# Editing a minibinder against archease

The target was the protein archease, with this sequence: MEYELLEHEADIGIRGYGDTIEEAFENGAKAMFSIMVDLKKVNSQKNVKIKCEAPDIEALFVEWLNELLTKKDIEEMSFSRFKVKIHKNDIYTLEGTGSGEKFDQKKHKAKIEVKAATYSGLKIGKKDEKIFIQCIVDV

The starting design was an 88-residue minibinder: LAELVLNFFREFLRNRGQPRKADSYALRGFFTFRYLRRNGLLSRREQREIQRVIEEVRDVFERINRGRRDPRGRRDREAIQRRIDEFL

Backbone model:
Amino acid sequence: MEYELLEHEADIGIRGYGDTIEEAFENGAKAMFSIMVDLKKVNSQKNVKIKCEAPDIEALFVEWLNELLTKKDIEEMSFSRFKVKIHKNDIYTLEGTGSGEKFDQKKHKAKIEVKAATYSGLKIGKKDEKIFIQCIVDV
Amino acid sequence: LAELVLNFFREFLRNRGQPRKADSYALRGFFTFRYLRRNGLLSRREQREIQRVIEEVRDVFERINRGRRDPRGRRDREAIQRRIDEFL
């Protein structure tokens, strides 16, 4: 082999904003899927249920995003709308939905694949009186 | 379906020279395995096969992370370790 292109770290940071943490989660999922498809081209024809849990809110966000990625792979779908409810008992639990349709590369104008949501850059905070949550996704 | 999980773990093993990229493949492998197992989508044979690969993943993961102190990926490495412990 005469040469090789080294893998470049082209990670993308995503951040969801909301008046509630649930909205921030929903909009974080939107951010992630907007990397992969044109959200405006994905019809909300089918809802897919998501359940996950974590010991803290930040970890729950990573669980949420990776469960969506797993579900899109298994169902062969893309999602454009999201709903989230979070409950705290002993741990945090999330019940949510992803809404979309069967993946269609041309209709959805496929862009870049997200390989994983990571714990890198994971942060919750406030900006401009909105709650935000963020992390880095690997592409 | 089991092949989806196995492929993520194979990519982990293949990318061990790039630990941060490898970590992402391990995360996806574990998230996918947990999903399939929780939903009854894997046979006992498939679960055992995946667990044998996780043993290899554990060994490689420990080797590539020996002495690593980079805080940027620390939580990813901790999450991967928890999953290894959970499934072995």

The site combined a helical face of the target with neighboring strands and loops. On the helical face, the target's acidic Glu63, Glu67 and Asp73 lay among Asn66, Leu69, Thr70, Lys71 and Ile74. Alongside were target Asp138 and the stretch from target Lys115 to Ser120. The starting binder laid its second helix across this surface, while its fourth helix met the area around target Tyr119.

All structures and outcomes described here were computed, and none was measured in a laboratory. Each variant was made from and compared with the reference, meaning the best design up to that point. Target residues are labeled as such, and all others belong to the binder.

1. Lysine in place of Asn15 was predicted to be harmless but no improvement, so the starting design remained the reference. Neither side chain at this first-helix position made lasting contact with the target, which probably left the added charge with little to act on.

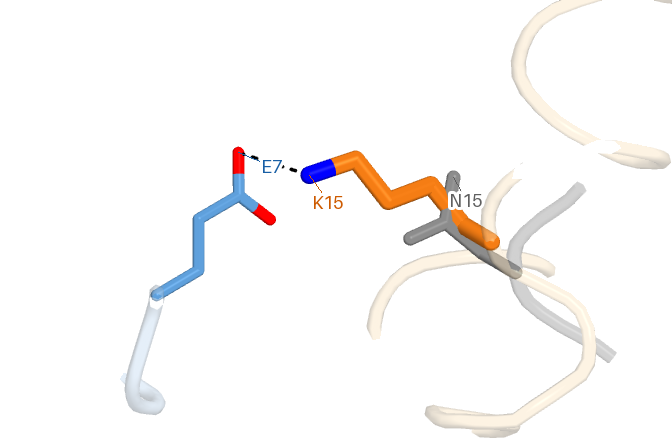
Lysine in place of Asn15 is shown with target Glu7, with the old side chain gray, the new one orange and target residues blue, as in all the close-ups. Dashes in these pictures mark polar contacts in a single prediction; the text counts only contacts that most of the models share.

2. Methionine in place of Arg20, leucine in place of Asp76 and serine in place of Ala79 were together disfavored by the calculation. In the second helix, Met20 lost arginine's salt bridge to target Asp11. In the fourth, Leu76 still rested against target Tyr119 but gave up aspartate's hydrogen bonds to that residue's backbone and to target Ser120, while Ser79 only grazed the tyrosine. Any of these losses could have contributed.

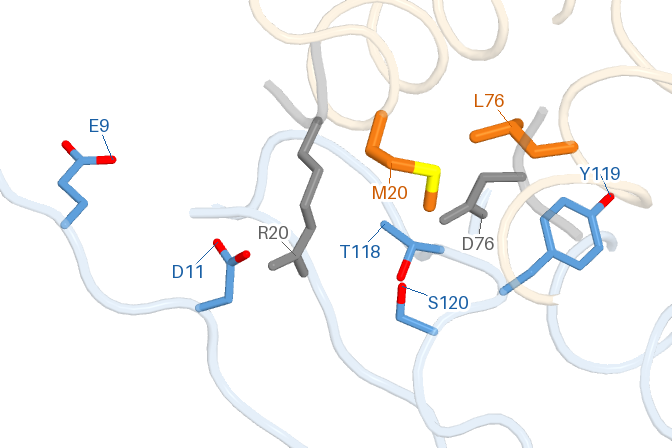
Leucine in place of Asp76 and methionine in place of Arg20 are shown with target Asp11, Thr118, Tyr119 and Ser120.

3. Tyrosine in place of Arg28 was computed to be highly unfavorable. From the second helix, the arginine had formed a salt bridge with target Asp73, hydrogen-bonded to the backbone of target Lys115, and lain against target Leu69, Lys115 and Ala116. With tyrosine, the binder could not be placed reliably. A rigid, neutral ring apparently could not replace a long side chain ending in a positive group rich in hydrogen-bond donors.

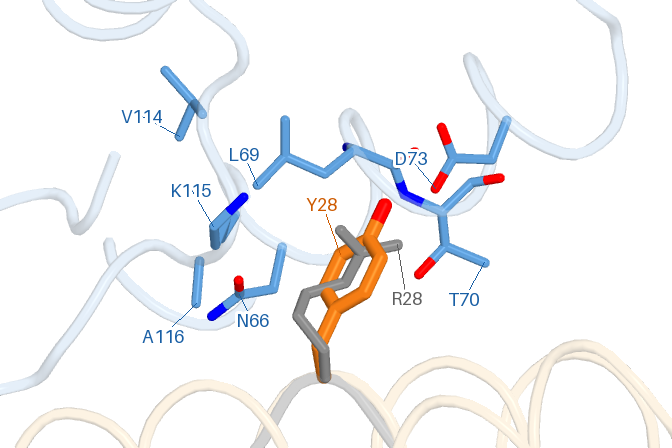
Tyrosine in place of Arg28 is overlaid on the reference pose, with target Leu69, Asp73, Lys115 and Ala116.

4. The calculation strongly disfavored arginine in place of Phe31 combined with leucine in place of Arg75. Phe31, in the second helix, had covered target Glu63 and Asn66, while Arg75, in the fourth, had paired with target Asp56 and leaned on target Tyr119. No dependable complex emerged, and this variant alone could not separate the two edits.

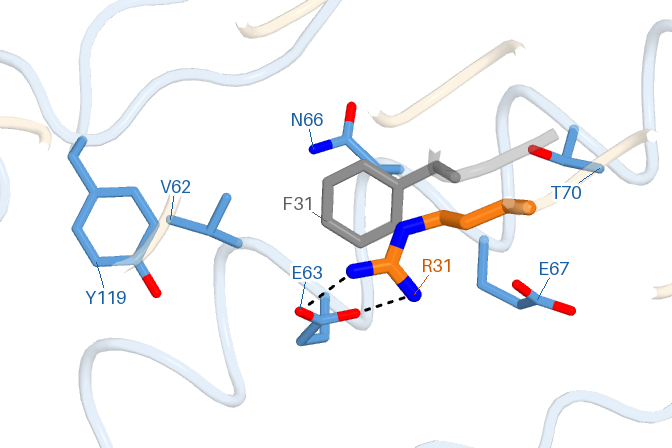
Arginine in place of Phe31 is shown with target Glu63, Asn66 and Glu67.

5. Proline in place of Phe31, with serine in place of Thr32, was predicted to be harmful. Proline only brushed the target helix where the ring had packed, and Ser32 hydrogen-bonded to target Thr70 where threonine had nestled against it. Tyr35 also lost its hydrogen bond to target Lys71, and Arg38 its salt bridge to target Glu67. Proline lacks the backbone hydrogen that helices rely on, so strain may have added to the loss of packing.

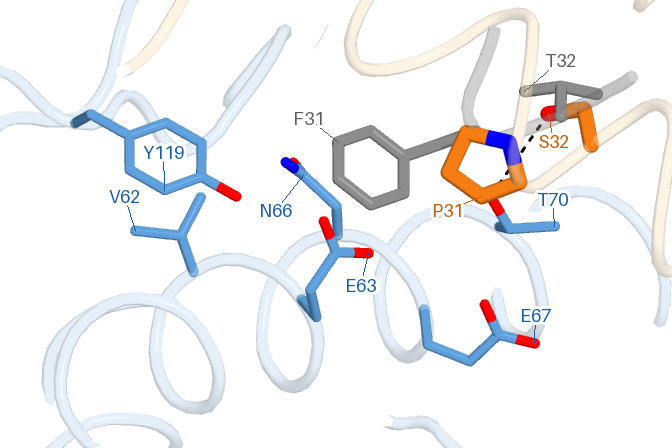
Proline in place of Phe31 and serine in place of Thr32 appear with target Glu63, Asn66, Glu67 and Thr70.

6. Histidine in place of Lys21 and valine in place of Ile50 were favored by the calculation, and this variant became the reference. Lys21, in the second helix, had no stable partner on the target, whereas His21 hydrogen-bonded to target Asp138. Position 50, in the third helix, held no lasting contact before or after. The new bond was the likelier explanation, although the edits arrived together.

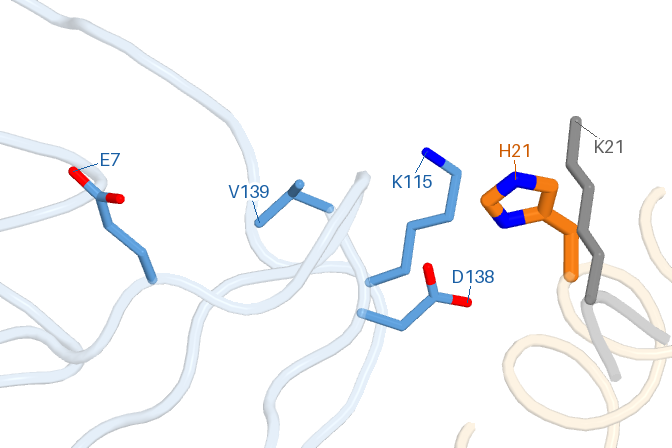
Histidine in place of Lys21 is shown with target Lys115 and Asp138.

7. Lysine in place of Arg20, arginine in place of His21 and lysine in place of Arg28 were computed to be very unfavorable. The binder's position became uncertain. In the reference, Arg20 had paired with target Asp11 and Asp138, His21 had bonded to the latter, and Arg28 had reached the backbones of target Leu69 and Lys115. Lysine keeps arginine's charge but lacks its flat, branched hydrogen-bonding group, which was one possible cause among the three changes.

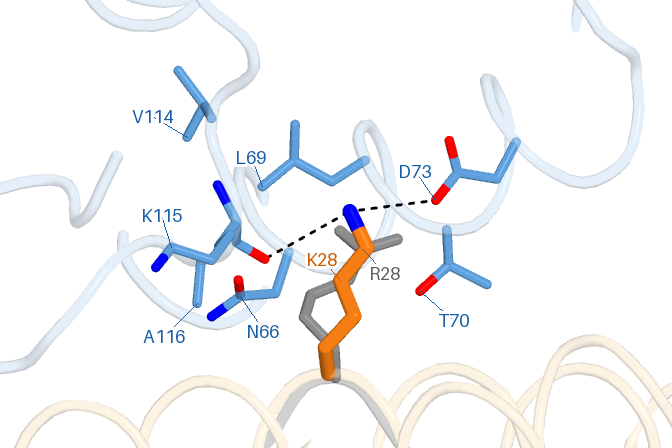
Lysine in place of Arg28 appears with target Leu69, Asp73 and Lys115.

8. Leucine in place of Arg28 plus isoleucine in place of Arg38 was predicted to be very harmful. These second-helix arginines had formed salt bridges with target Asp73 and Glu67, respectively, and the variant gave no trustworthy arrangement of the two chains. Hydrocarbon side chains presumably offered little to this acidic face.

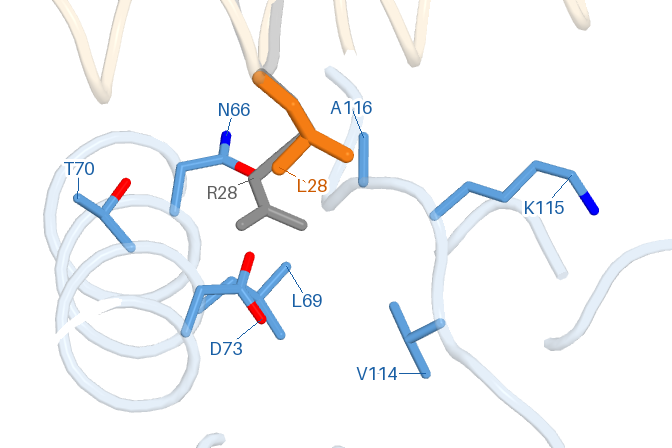
Leucine in place of Arg28 is overlaid on the reference pose, with target Leu69, Asp73 and Lys115.

9. Arginine in place of Ser24 and methionine in place of Thr32 were strongly disfavored by the calculation. Locally the contacts looked richer: Arg24 replaced serine's hydrogen bond to target Asp138 with a salt bridge and reached the backbone of target Val139, while Met32 touched target Ile74 as well as Thr70. However, His21 lost its bond to target Asp138, and Arg28 its bond to the backbone of target Leu69. One or both longer side chains may have disturbed interactions worth more than those gained.

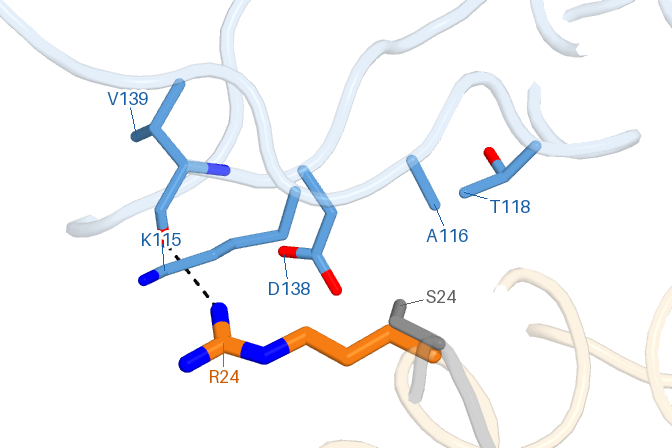
Arginine in place of Ser24 is shown with target Asp138 and Val139.

10. Valine in place of Ala79 was predicted to be helpful and was carried into the reference. Both residues sat against target Tyr119, so the partner did not change. Valine's additional carbons probably covered the tyrosine more fully.

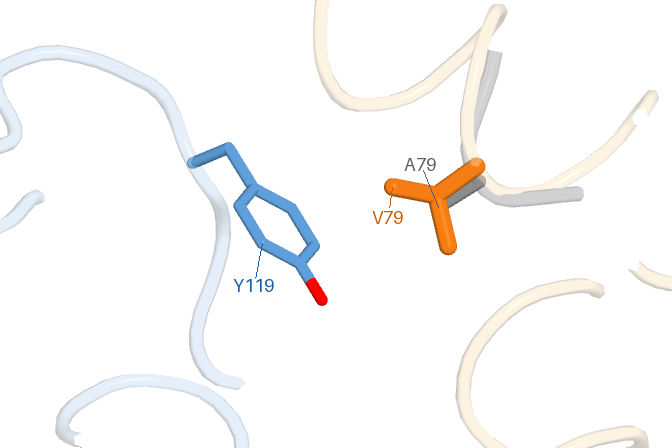
Valine in place of Ala79 is shown with target Tyr119.

11. A variant with tyrosine in place of Phe8, proline in place of Arg20 and serine in place of Arg28 was computed to be highly unfavorable. Phe8, in the first helix, had only skimmed target Asp73, and Arg20 had paired with target Asp11. No reliable placement was found. Serine was presumably too short to reproduce the Arg28 network, though proline in a helix or the new hydroxyl at position 8 could also have mattered.

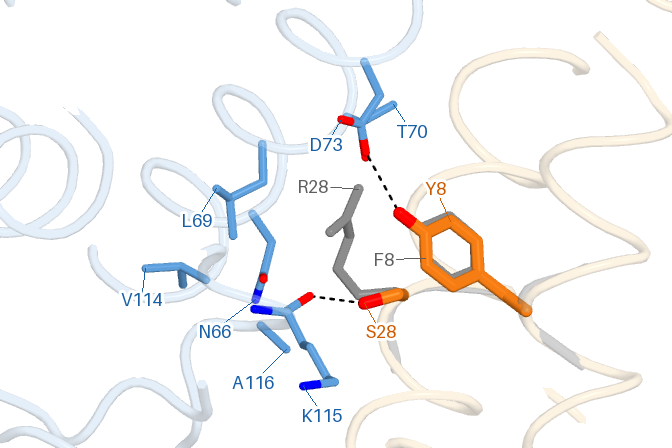
Serine in place of Arg28 and tyrosine in place of Phe8 appear with target Leu69, Asp73 and Lys115.

12. Lysine in place of His21 was disfavored by the calculation. Restoring the original residue removed the hydrogen bond to target Asp138 and put a positive charge near target Lys115, where repulsion would be expected. Because Val50 stayed, this variant isolated position 21 and supported histidine as a source of the gain in variant 6.

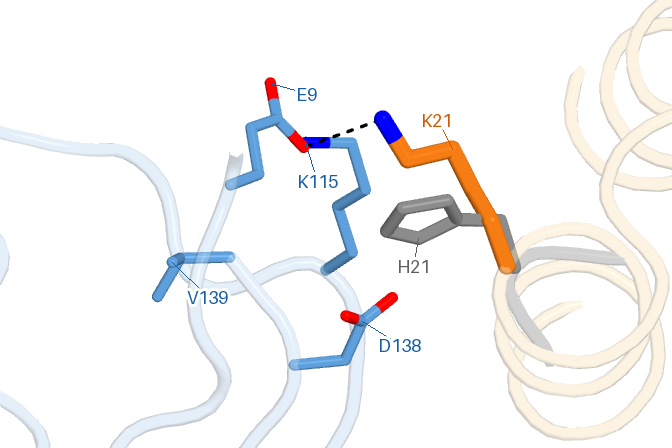
Lysine in place of His21 is shown with target Lys115 and Asp138.

13. Valine in place of Arg75 was computed to be about neutral and was not kept. The salt bridge to target Asp56 disappeared, but contact with target Tyr119 remained. That charge pair therefore seemed dispensable, which shifted suspicion in variant 4 toward the edit at Phe31.

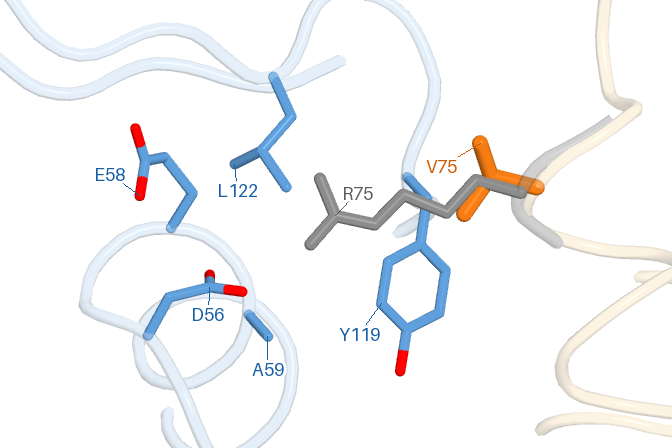
Valine in place of Arg75 appears with target Asp56 and Tyr119.

14. Arginine in place of His21, asparagine in place of Arg38 and alanine in place of Val79 were jointly predicted to be very harmful. Like lysine before it, Arg21 lost the bond to target Asp138 and brought positive charge close to target Lys115. Asn38 gave up the salt bridge to target Glu67, and Ala79 reversed the earlier gain at target Tyr119. Several costs plausibly accumulated.

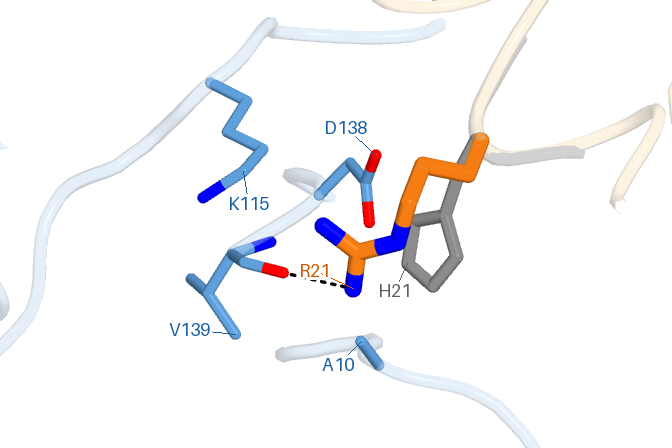
Arginine in place of His21 is shown with target Lys115 and Asp138.

15. The calculation strongly disfavored glutamate in place of Thr32. Threonine had rested on target Thr70, and with glutamate the complex could no longer be modeled with confidence. A negative charge was probably unwelcome at a packing position facing a helix that already carried target Glu67 and Asp73.

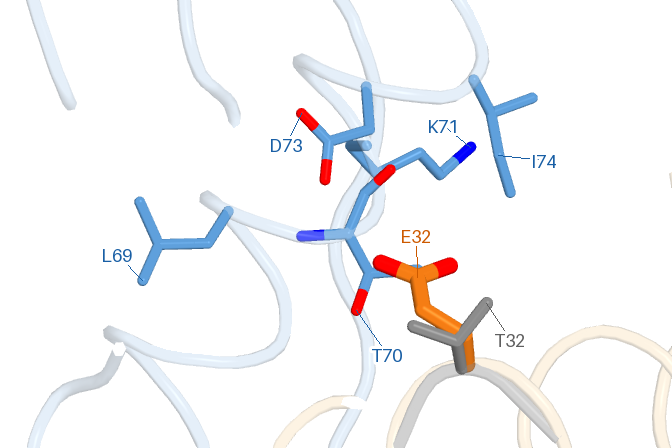
Glutamate in place of Thr32 is overlaid on the reference pose, with target Thr70, Asp73 and Ile74.

16. Phenylalanine in place of Leu13, asparagine in place of Gln18 and isoleucine in place of Thr32 were computed to be favorable, and all three entered the reference. Positions 13, in the first helix, and 18, in a loop, had no persistent target contact before or after. Ile32 kept the packing against target Thr70, while Leu1 lost touch with target Ile74. Isoleucine branches near the backbone as threonine does but is nonpolar, which may have improved the fit. The contacts did not settle which edit helped.

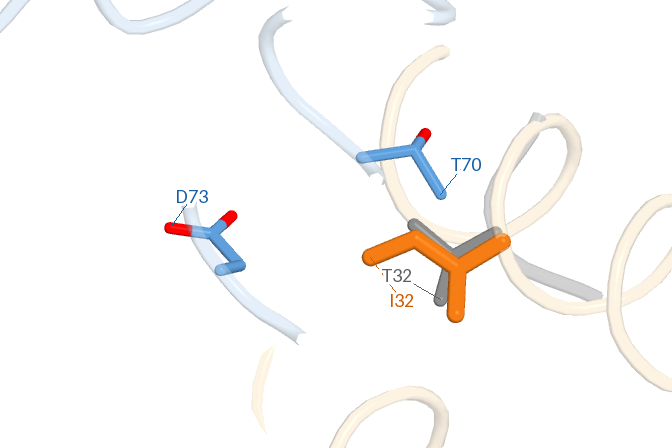
Isoleucine in place of Thr32 is shown with target Thr70 and Asp73.

17. Serine in place of Tyr35 was predicted to be harmful. This second-helix tyrosine had spread over target Thr70, Lys71 and Ile74 and hydrogen-bonded to the lysine. Serine found a hydrogen bond to target Glu67, and Leu36 came into contact with target Ile74, but these apparently did not make up for the missing ring.

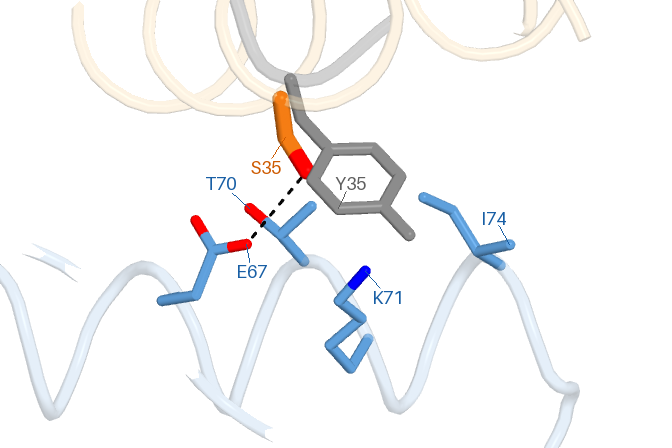
Serine in place of Tyr35 appears with target Glu67, Thr70, Lys71 and Ile74.

18. Isoleucine in place of Phe31 was computed to be very unfavorable. It retained contact with target Asn66 but no longer reached target Glu63. Being hydrophobic was evidently not enough, and the position seemed to need the reach and flat face of the ring, which can pack even against polar side chains.

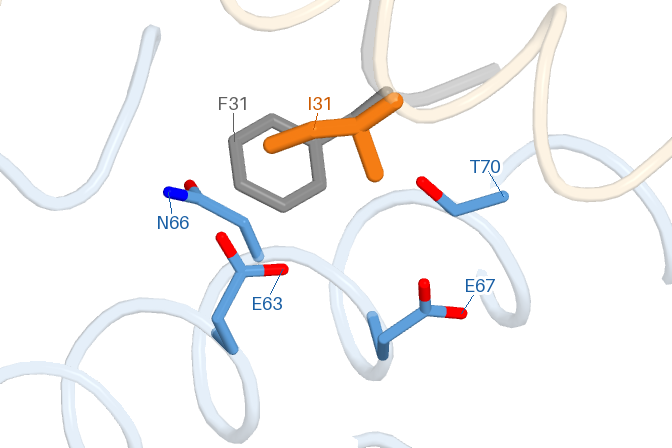
Isoleucine in place of Phe31 is shown with target Glu63 and Asn66.

19. Methionine in place of Tyr35, together with lysine in place of Arg72, was disfavored by the calculation. Met35 made only glancing contact with target Glu67, Thr70 and Ile74. Lys72, in a loop, gained a backbone hydrogen bond with target Ser120, and Arg20 gained a salt bridge to target Asp138, but Arg28 lost its bond to target Leu69 and Arg34 its pairing with target Glu67. As in variant 17, removing the tyrosine was a plausible cause, though here it was not isolated.

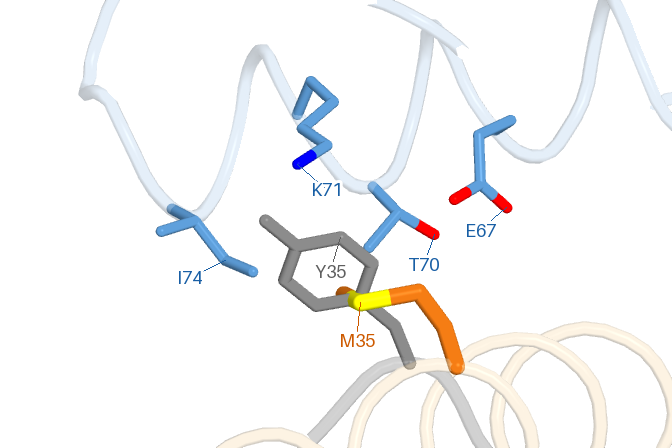
Methionine in place of Tyr35 is shown with target Glu67, Thr70, Lys71 and Ile74.

The best design overall was variant 16, which the calculation strongly favored over the start and modeled with a confident interface. It carried Phe13, Asn18, His21, Ile32, Val50 and Val79, giving this sequence: LAELVLNFFREFFRNRGNPRHADSYALRGFFIFRYLRRNGLLSRREQREVQRVIEEVRDVFERINRGRRDPRGRRDREVIQRRIDEFL

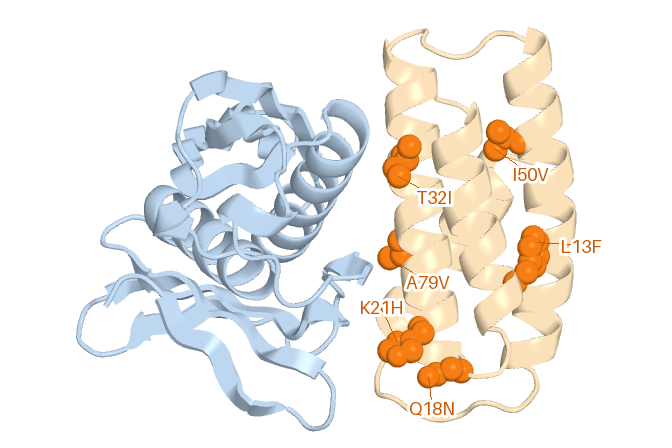
The whole final complex is shown with the target pale blue, the binder pale orange and the side chains that differ from the start as orange spheres.

Taken together, the predictions favored a binder whose second helix carried most of the interface. They favored arginine at position 28, linking target Asp73 with the backbones of target Leu69 and Lys115, and every variant that replaced it was strongly disfavored. They also preferred aromatic rings against the target helix, with Phe31 over target Glu63 and Asn66 and Tyr35 over target Thr70, Lys71 and Ile74. Near target Asp138, the favored arrangement used modestly sized hydrogen-bonding residues, His21 and Ser24, although the serine was never edited alone. Position 32 suited a compact, branched, uncharged side chain against target Thr70.

On the fourth helix, the predictions preferred valine to alanine at position 79 against target Tyr119. The best design also kept Asp76 bonded to that tyrosine's backbone, and Arg34 and Arg83 paired with target glutamates, but their individual worth was not established. Position 75 tolerated losing its salt bridge. The changes to avoid, according to the calculation, were replacing Arg28, trading the rings at 31 or 35 for nonaromatic side chains, putting a negative charge at 32, and placing lysine or arginine at 21 beside target Lys115.